# Recognition of Ir-CPI by a designed nanobody

Ir-CPI is a Kunitz-type anticoagulant protein from the tick *Ixodes ricinus*.

Target sequence: ANHKGRGRPAKCKLPPDDGPCRARIPSYYFDRKTKTCKEFMYGGCEGNENNFENITTCQEECRAKKV

Starting nanobody (VHH): QVQLVESGGGLVQPGGSLRLSCAASGFSISSSSIMMVGWFRQAPGQGLEAVAAIFVSSGSTYYADSVKGRFTISRDNSKNTLYLQMNSLRAEDTAVYYCAARRRSGDTGSPAKMYWGQGTLVTVSS

Computed backbone of the complex, before any changes:
Amino acid sequence: ANHKGRGRPAKCKLPPDDGPCRARIPSYYFDRKTKTCKEFMYGGCEGNENNFENITTCQEECRAKKV
Amino acid sequence: QVQLVESGGGLVQPGGSLRLSCAASGFSISSSSIMMVGWFRQAPGQGLEAVAAIFVSSGSTYYADSVKGRFTISRDNSKNTLYLQMNSLRAEDTAVYYCAARRRSGDTGSPAKMYWGQGTLVTVSS
Repeated sequence: ANHKGRGRPAKCKLPPDDGPCRARIPSYYFDRKTKTCKEFMYGGCEGNENNFENITTCQEECRAKKV
Repeated sequence: QVQLVESGGGLVQPGGSLRLSCAASGFSISSSSIMMVGWFRQAPGQGLEAVAAIFVSSGSTYYADSVKGRFTISRDNSKNTLYLQMNSLRAEDTAVYYCAARRRSGDTGSPAKMYWGQGTLVTVSS
């Protein structure tokens, strides 16, 4: 079996979701189109699991391309 | 089993101060399974606003622009307690204040991503 793309957690396929709160907290999500982790401004509550406090964690958990 | 209990709310005049406390039980606020702990508020007819937060592993803090310079978040890990010192209070700070903890993504496989307290009312009379 081809192992590229395999093993990415389902959370990494979700769109970024800033939730209902109105903070602007720098957070990271995995972008499926580019296969890289990108910054987004998280509202501070709720949202989804495609949300990481730093880029390294996002890259490791979602197996992103390193730059 | 997991509980967050806020205290310290009440009625205060503009310009006054309050200190809110949030006692956690059933989990540690310094656990590697927690991404951040913080304070949120909701005024009548408004959505939830993130007021202040601490990222657990780095210790970095966040403050909403509306409270910068007036509010200070802190924690005492040995007491498993989060604090919010609120100074120079204004009428627009009137809200129910909630303590919350955001779990790290994928840590438990649980669908719940937030632990919430029941809230404590702060009223700043003008």

Numbering runs sequentially along each chain and follows no antibody scheme. The site on the target combines loops and strands. C21, G44 and C45 offer a patch of little polarity, covered at the outset by nanobody framework residues F40, L48 and W116, along with M36 of CDR1 and M114 of CDR3. CDR2 meets target A23, I25 and E53, while CDR3 also reaches K11, Y42, E49 and E53.

All structures and changes in binding described here are computed from predicted interfaces, not measured. Each mutant is made from the running best and compared with it.

## 1. M35R + M114Q

M35R + M114Q comes out ahead of the starting design in the prediction and becomes the running best. Binder M35 only rests against target E53, whereas arginine keeps that contact and adds hydrogen bonds to S27 and N51. Binder Q114 stays against target C45 and also bonds to the E46 backbone. Both seem to supply polar partners that methionine cannot, although their contributions are not separated.

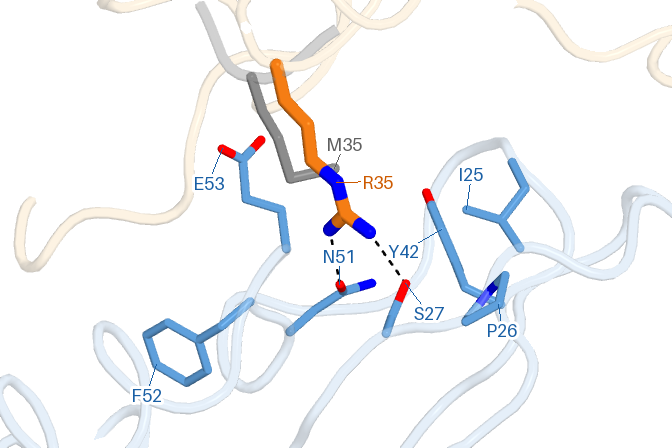
M35R, with the old side chain in gray, the new one in orange and target residues, including S27, N51 and E53, in blue. Only one of the repeated predictions is pictured each time, with dashes for its possible hydrogen bonds; the description keeps to bonds found in a majority of the models.

## 2. R35V + G106R + D107S + Q114H

With R35V + G106R + D107S + Q114H, computed binding goes down sharply. No reliable pose emerges, so the new contacts are unknown. Valine cannot reproduce the hydrogen bonds from binder R35 to target S27 and N51, but any of the four changes could contribute.

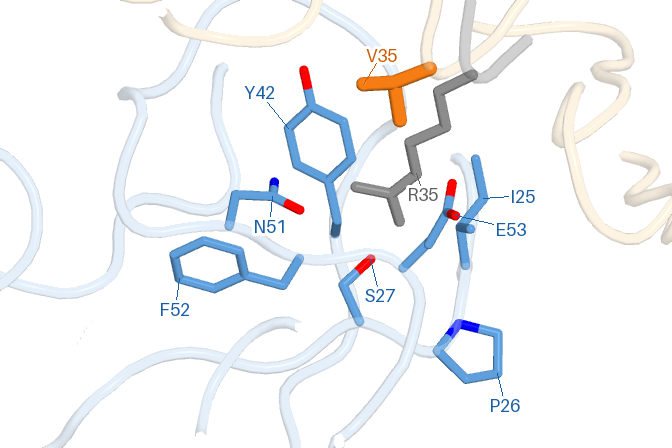
R35V beside target S27, N51 and E53.

## 3. R35W + S105A + G106R + Q114F

R35W + S105A + G106R + Q114F is far inferior by the score, and the nanobody cannot be placed with confidence. In the running best, the side chains of R35, S105 and Q114 all form hydrogen bonds, S105 to the target backbone at E49 and N51. Making all three more hydrophobic plausibly leaves their partners unsatisfied.

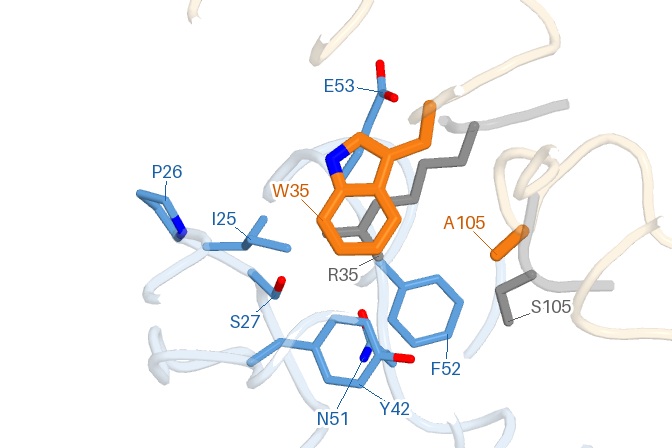
R35W and S105A with target S27, N51, F52 and E53.

## 4. G109N

G109N comes out slightly ahead in the prediction and is carried forward. Neither glycine nor asparagine at this CDR3 position makes lasting contact with the target, so the contacts do not explain the small gain.

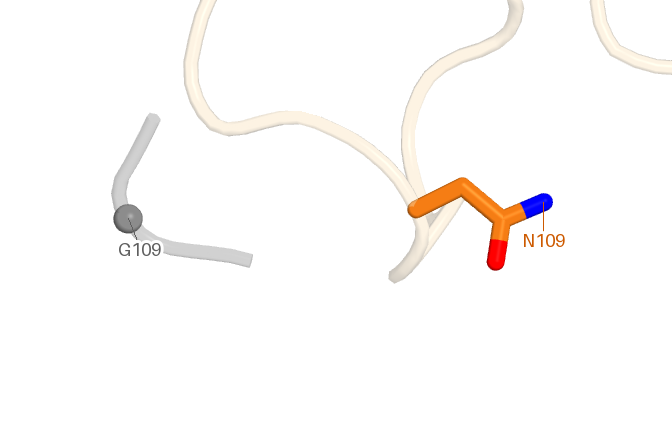
G109N, with the old binder laid onto the new pose and no target residue near enough to draw.

## 5. Y62W + G106Q + K113F + Q114W

Y62W + G106Q + K113F + Q114W is predicted to destabilize the complex and is set aside. Binder W114 spreads over target Y42 and G44 through E46, and position 62 trades A23 for I25. However, F113 loses the lysine's hydrogen bond to the target G47 backbone and only grazes E49. The nanobody shifts, taking R35 away from target S27, N51 and E53 and toward E49, E61 and the like-charged K11. Broader local packing apparently fails to repay the disruption elsewhere.

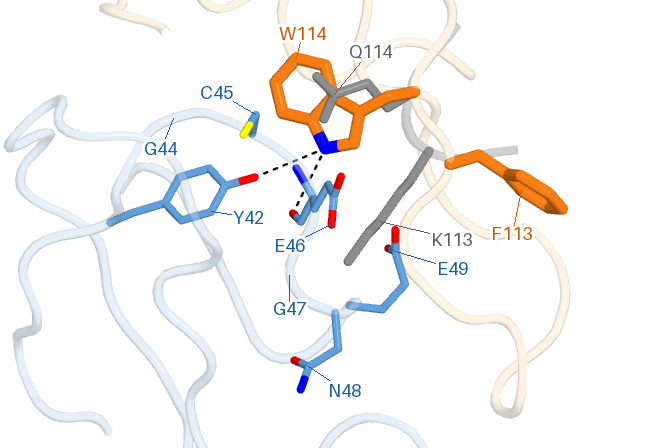
Q114W and K113F along target Y42 and G44 through E49.

## 6. M36Q

Computed binding goes down with M36Q, so methionine stays. This CDR1 position gives up packing against target I25 for a hydrogen bond to the G44 backbone. The pose moves, and despite new CDR3 contacts at target A10 and K11, binder L48 leaves C21 and binder R102 leaves Y42. The amide may find its partner only at the expense of the surrounding fit.

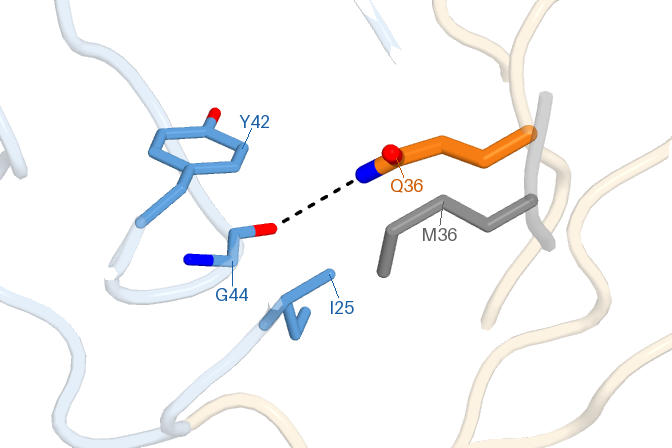
M36Q near target I25, Y42 and G44.

## 7. R102Y + K113H

R102Y + K113H is predicted to be severely damaging, and gives no dependable structure of the complex. Beforehand, binder R102 engages target Y42 and the E46 backbone, while K113 lies along G47, N48 and E49. Long, positive side chains probably suit this acidic loop better than rings do, though the pair does not reveal which change matters.

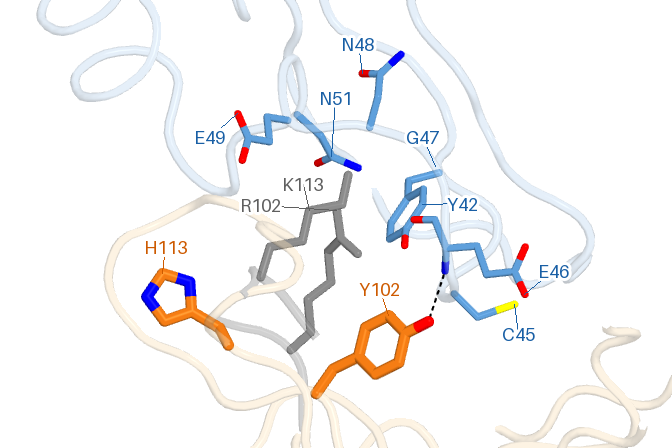
R102Y and K113H with target Y42 and C45 through E49.

## 8. R102F

R102F alone falls far behind in the prediction, again without a trustworthy pose. Phenylalanine could in principle lie against target Y42, but its ring cannot replace the hydrogen bonds to Y42 and the E46 backbone. Arginine's reach, charge and donor groups are the likely requirement.

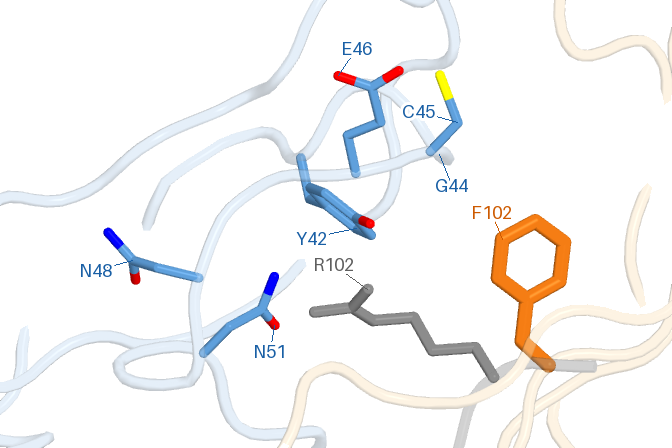
R102F among target Y42, E46 and N48.

## 9. G106R + D107G + N109G + P111Y

G106R + D107G + N109G + P111Y is far superior by the score and becomes the running best, restoring glycine at 109. Where binder G106 only brushes target K11 and E61, R106 lies against E61 and forms a salt bridge with it. Binder D107 has no lasting contact, but G107 bonds through its backbone to K11 and E61. Binder R104 also gains a hydrogen bond to target T57, while positions 109 and 111 still lack steady contact.

Adding a positive charge and removing a negative one plausibly helps CDR3 settle against the helix bearing E61. This mutant alone cannot divide the credit.

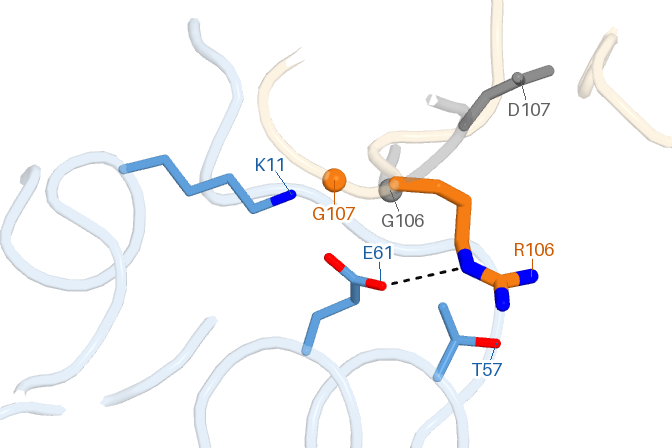
G106R and D107G with target K11, T57 and E61.

## 10. R35F + R104K + R106E + K113R

R35F + R104K + R106E + K113R is predicted to destabilize the complex greatly. In a displaced pose, binder F35 touches target F52 and E53 but lacks the bonds to S27 and N51. K104 keeps the salt bridge to target E53 while losing T57, and R113 disengages. Binder E106 no longer pairs with target E61, as expected when a charge is reversed opposite an acid.

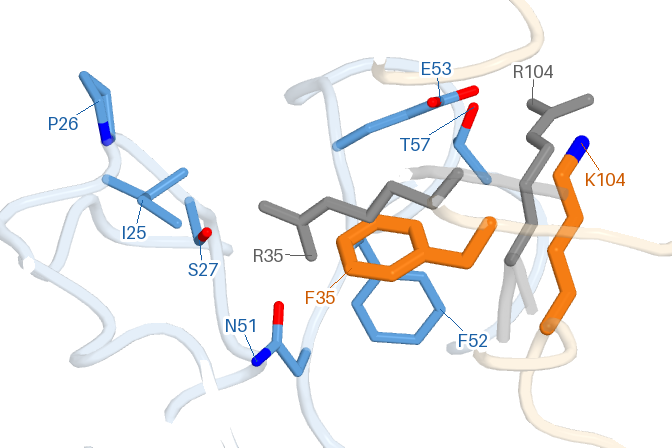
R35F and R104K near target F52, E53 and T57.

## 11. R35Y + R102S + K113E + Q114S

Computed binding drops steeply for R35Y + R102S + K113E + Q114S. The nanobody repositions, with Y35 on target Y42 instead of S27 and N51, and S102 bonded to the G44 backbone instead of Y42, E46 and N48. Binder E113 loses touch with the target, and S114 barely reaches it. Shorter side chains and an added negative charge seem poorly matched to the acidic loop from E46 to E49.

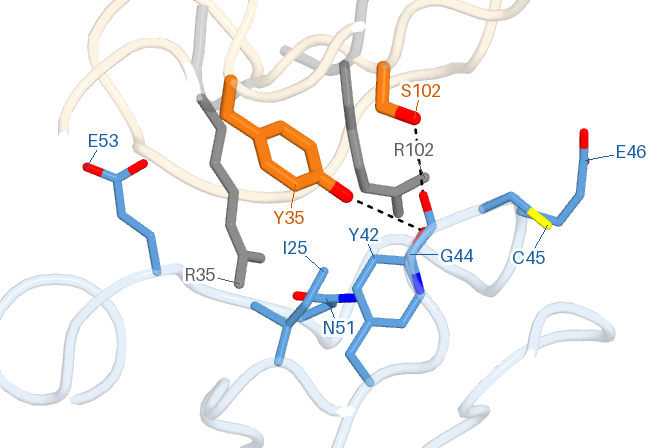
R35Y and R102S with target Y42, G44, E46 and N51.

## 12. R106G

The reversion R106G is far inferior by the score, so arginine stays. The salt bridge to target E61 disappears, the pose changes, and binder R35 abandons S27, N51 and E53 for E49. This isolates the value of R106 in the running best and suggests that it helps hold the wider interface in register.

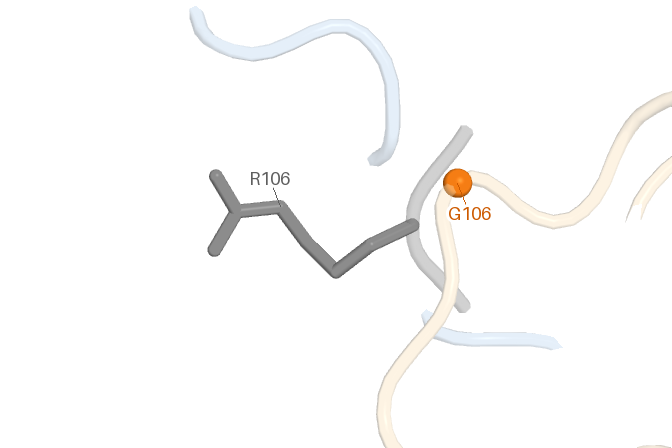
R106G, with the old binder superposed on the new pose and no target residue within drawing range.

## 13. M36F

M36F is predicted to be advantageous and joins the running best. Methionine leans on target I25, whereas the ring lies against Y42 and G44. Binder Q114 gains a hydrogen bond to the G44 backbone, and R102 loses its bond to the N48 backbone. A glycine beside a tyrosine can offer a flat surface, which probably suits phenylalanine better than flexible methionine or polar glutamine.

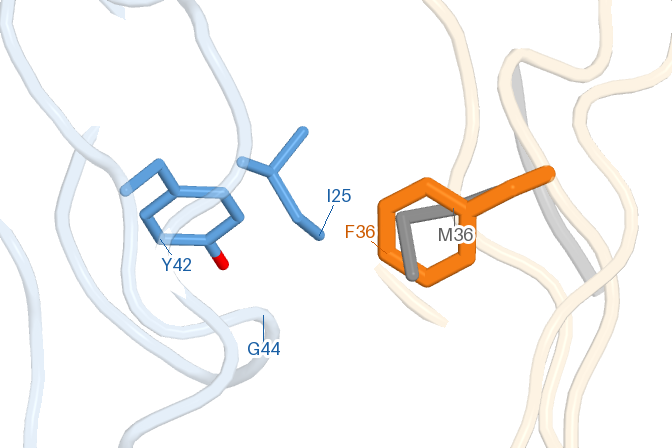
M36F beside target I25, Y42 and G44.

## 14. F36I + Y62E

F36I + Y62E comes out far behind in the prediction, with no convincing placement of the nanobody. Branched isoleucine may cover target Y42 and G44 poorly, and glutamate puts a charge where binder Y62 meets the nonpolar target A23. Either or both could be responsible.

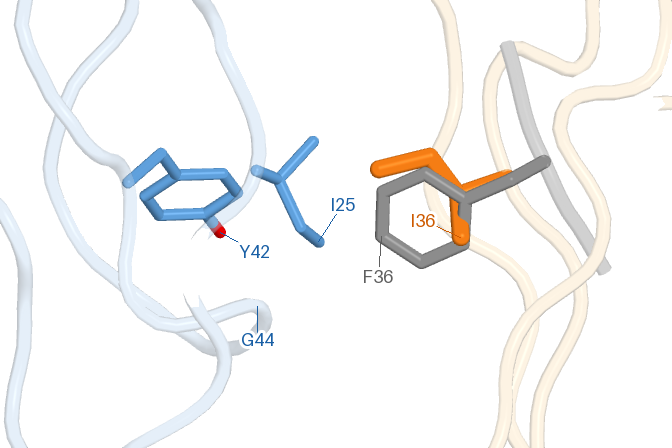
F36I with target I25, Y42 and G44.

## 15. R35H + G107S + K113A + Q114H

R35H + G107S + K113A + Q114H is predicted to be highly damaging. The pose is too uncertain for contacts to be read. Every change replaces an engaged binder residue: R35 at target S27 and N51, G107 at K11 and E61, K113 at N48 and E49, and Q114 at G44. No single cause can be assigned.

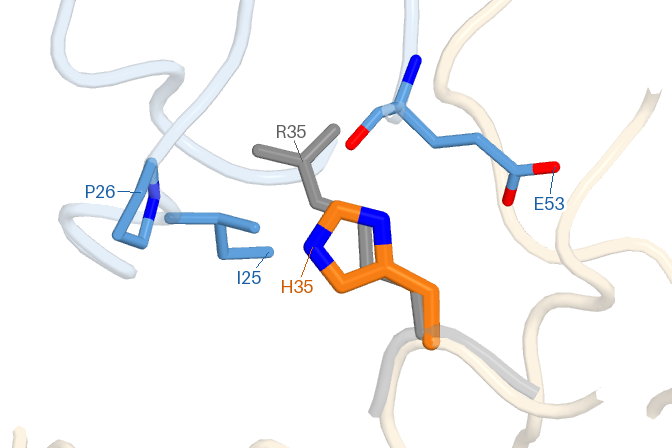
R35H near target I25, P26 and E53, with the old binder laid onto the new pose.

## 16. S105A

S105A sends computed binding far down. Binder S105 hydrogen-bonds to target K11 and to both the side chain and backbone of E49, while alanine keeps only the packing against F52. New contacts elsewhere in CDR3 do not compensate. Since the change removes just a hydroxyl, that group appears to be a key link in the polar network.

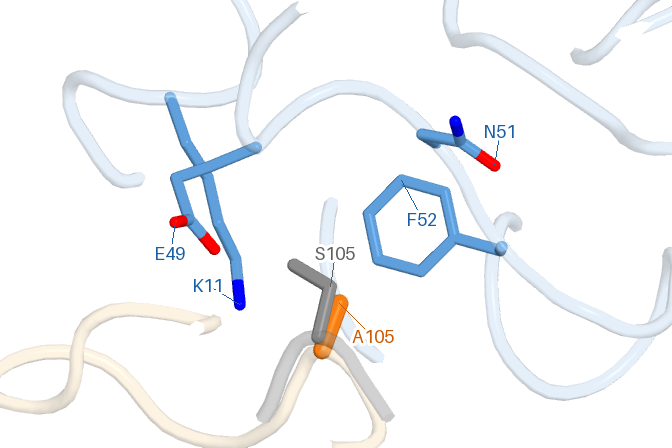
S105A among target K11, E49, N51 and F52.

## 17. F55L + S58T + S105A + K113A

By the score, F55L + S58T + S105A + K113A is greatly inferior. Binder L55 scarcely reaches target I25, on which F55 rests, and position 58 has no lasting contact either way. A105 lacks the serine's hydrogen bonds, A113 lets go of target N48 and E49, and a shift in pose breaks the bonds from G107 to target K11 and E61. S105A could account for much of the loss, leaving the cost of the others uncertain.

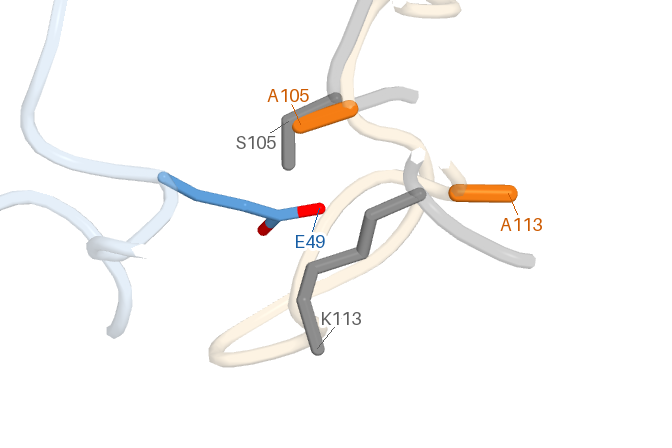
S105A and K113A near target E49, with the old binder overlaid on the new pose.

## 18. R103D + S105A + K113A + Q114L

R103D + S105A + K113A + Q114L is predicted to destabilize the complex severely, and no credible pose results. Binder R103 has no steady target partner, but the other changes remove side chains that engage target K11, G44, N48 and E49. With S105A present again, little can be inferred about the rest individually.

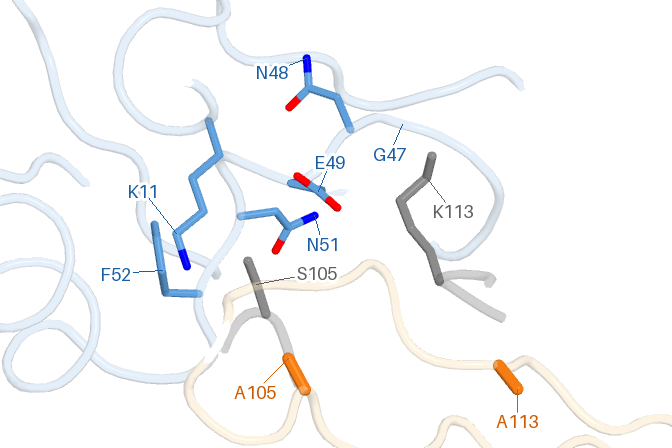
S105A and K113A with target K11, N48, E49 and F52.

## What Ir-CPI asks of a binder

The best design overall is mutant 13, carrying M35R + M36F + G106R + D107G + P111Y + M114Q. It comes out far ahead of the start in the prediction, and its interface is modelled with confidence.

Final sequence: QVQLVESGGGLVQPGGSLRLSCAASGFSISSSSIRFVGWFRQAPGQGLEAVAAIFVSSGSTYYADSVKGRFTISRDNSKNTLYLQMNSLRAEDTAVYYCAARRRSRGTGSYAKQYWGQGTLVTVSS

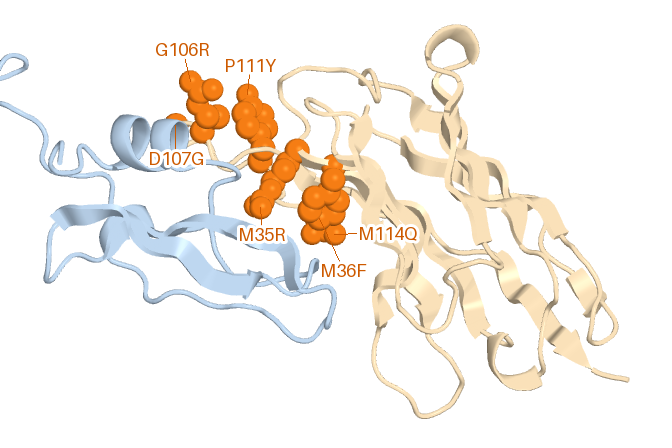
The whole final complex, with the target in pale blue, the binder in pale orange and side chains that differ from the start as orange spheres.

The predictions favor hydrophobic cover on one part of the site. Binder F40, L48 and W116 meet the target patch of C21, G44 and C45, while F55 and Y62 rest on I25 and A23. At binder position 36, a flat aromatic ring against target Y42 and G44 is preferred.

Across the polar part, they favor positive charges and well-placed hydrogen-bonding groups. Single changes support arginine at 102 for target Y42 and the E46 backbone, serine at 105 for K11 and E49, and arginine at 106. The last pairs with target E61 when introduced, although that bridge is not among the final model's contacts. Binder R35, R104, G107, K113 and Q114 extend the network, but their support comes only from combined changes, and Y111 has no demonstrated role.

The predictions disfavor glutamine at 36, phenylalanine at 102, and losing either the hydroxyl at 105 or the arginine at 106. More tentatively, they argue against replacing R35 and against placing acidic side chains opposite the target's glutamates.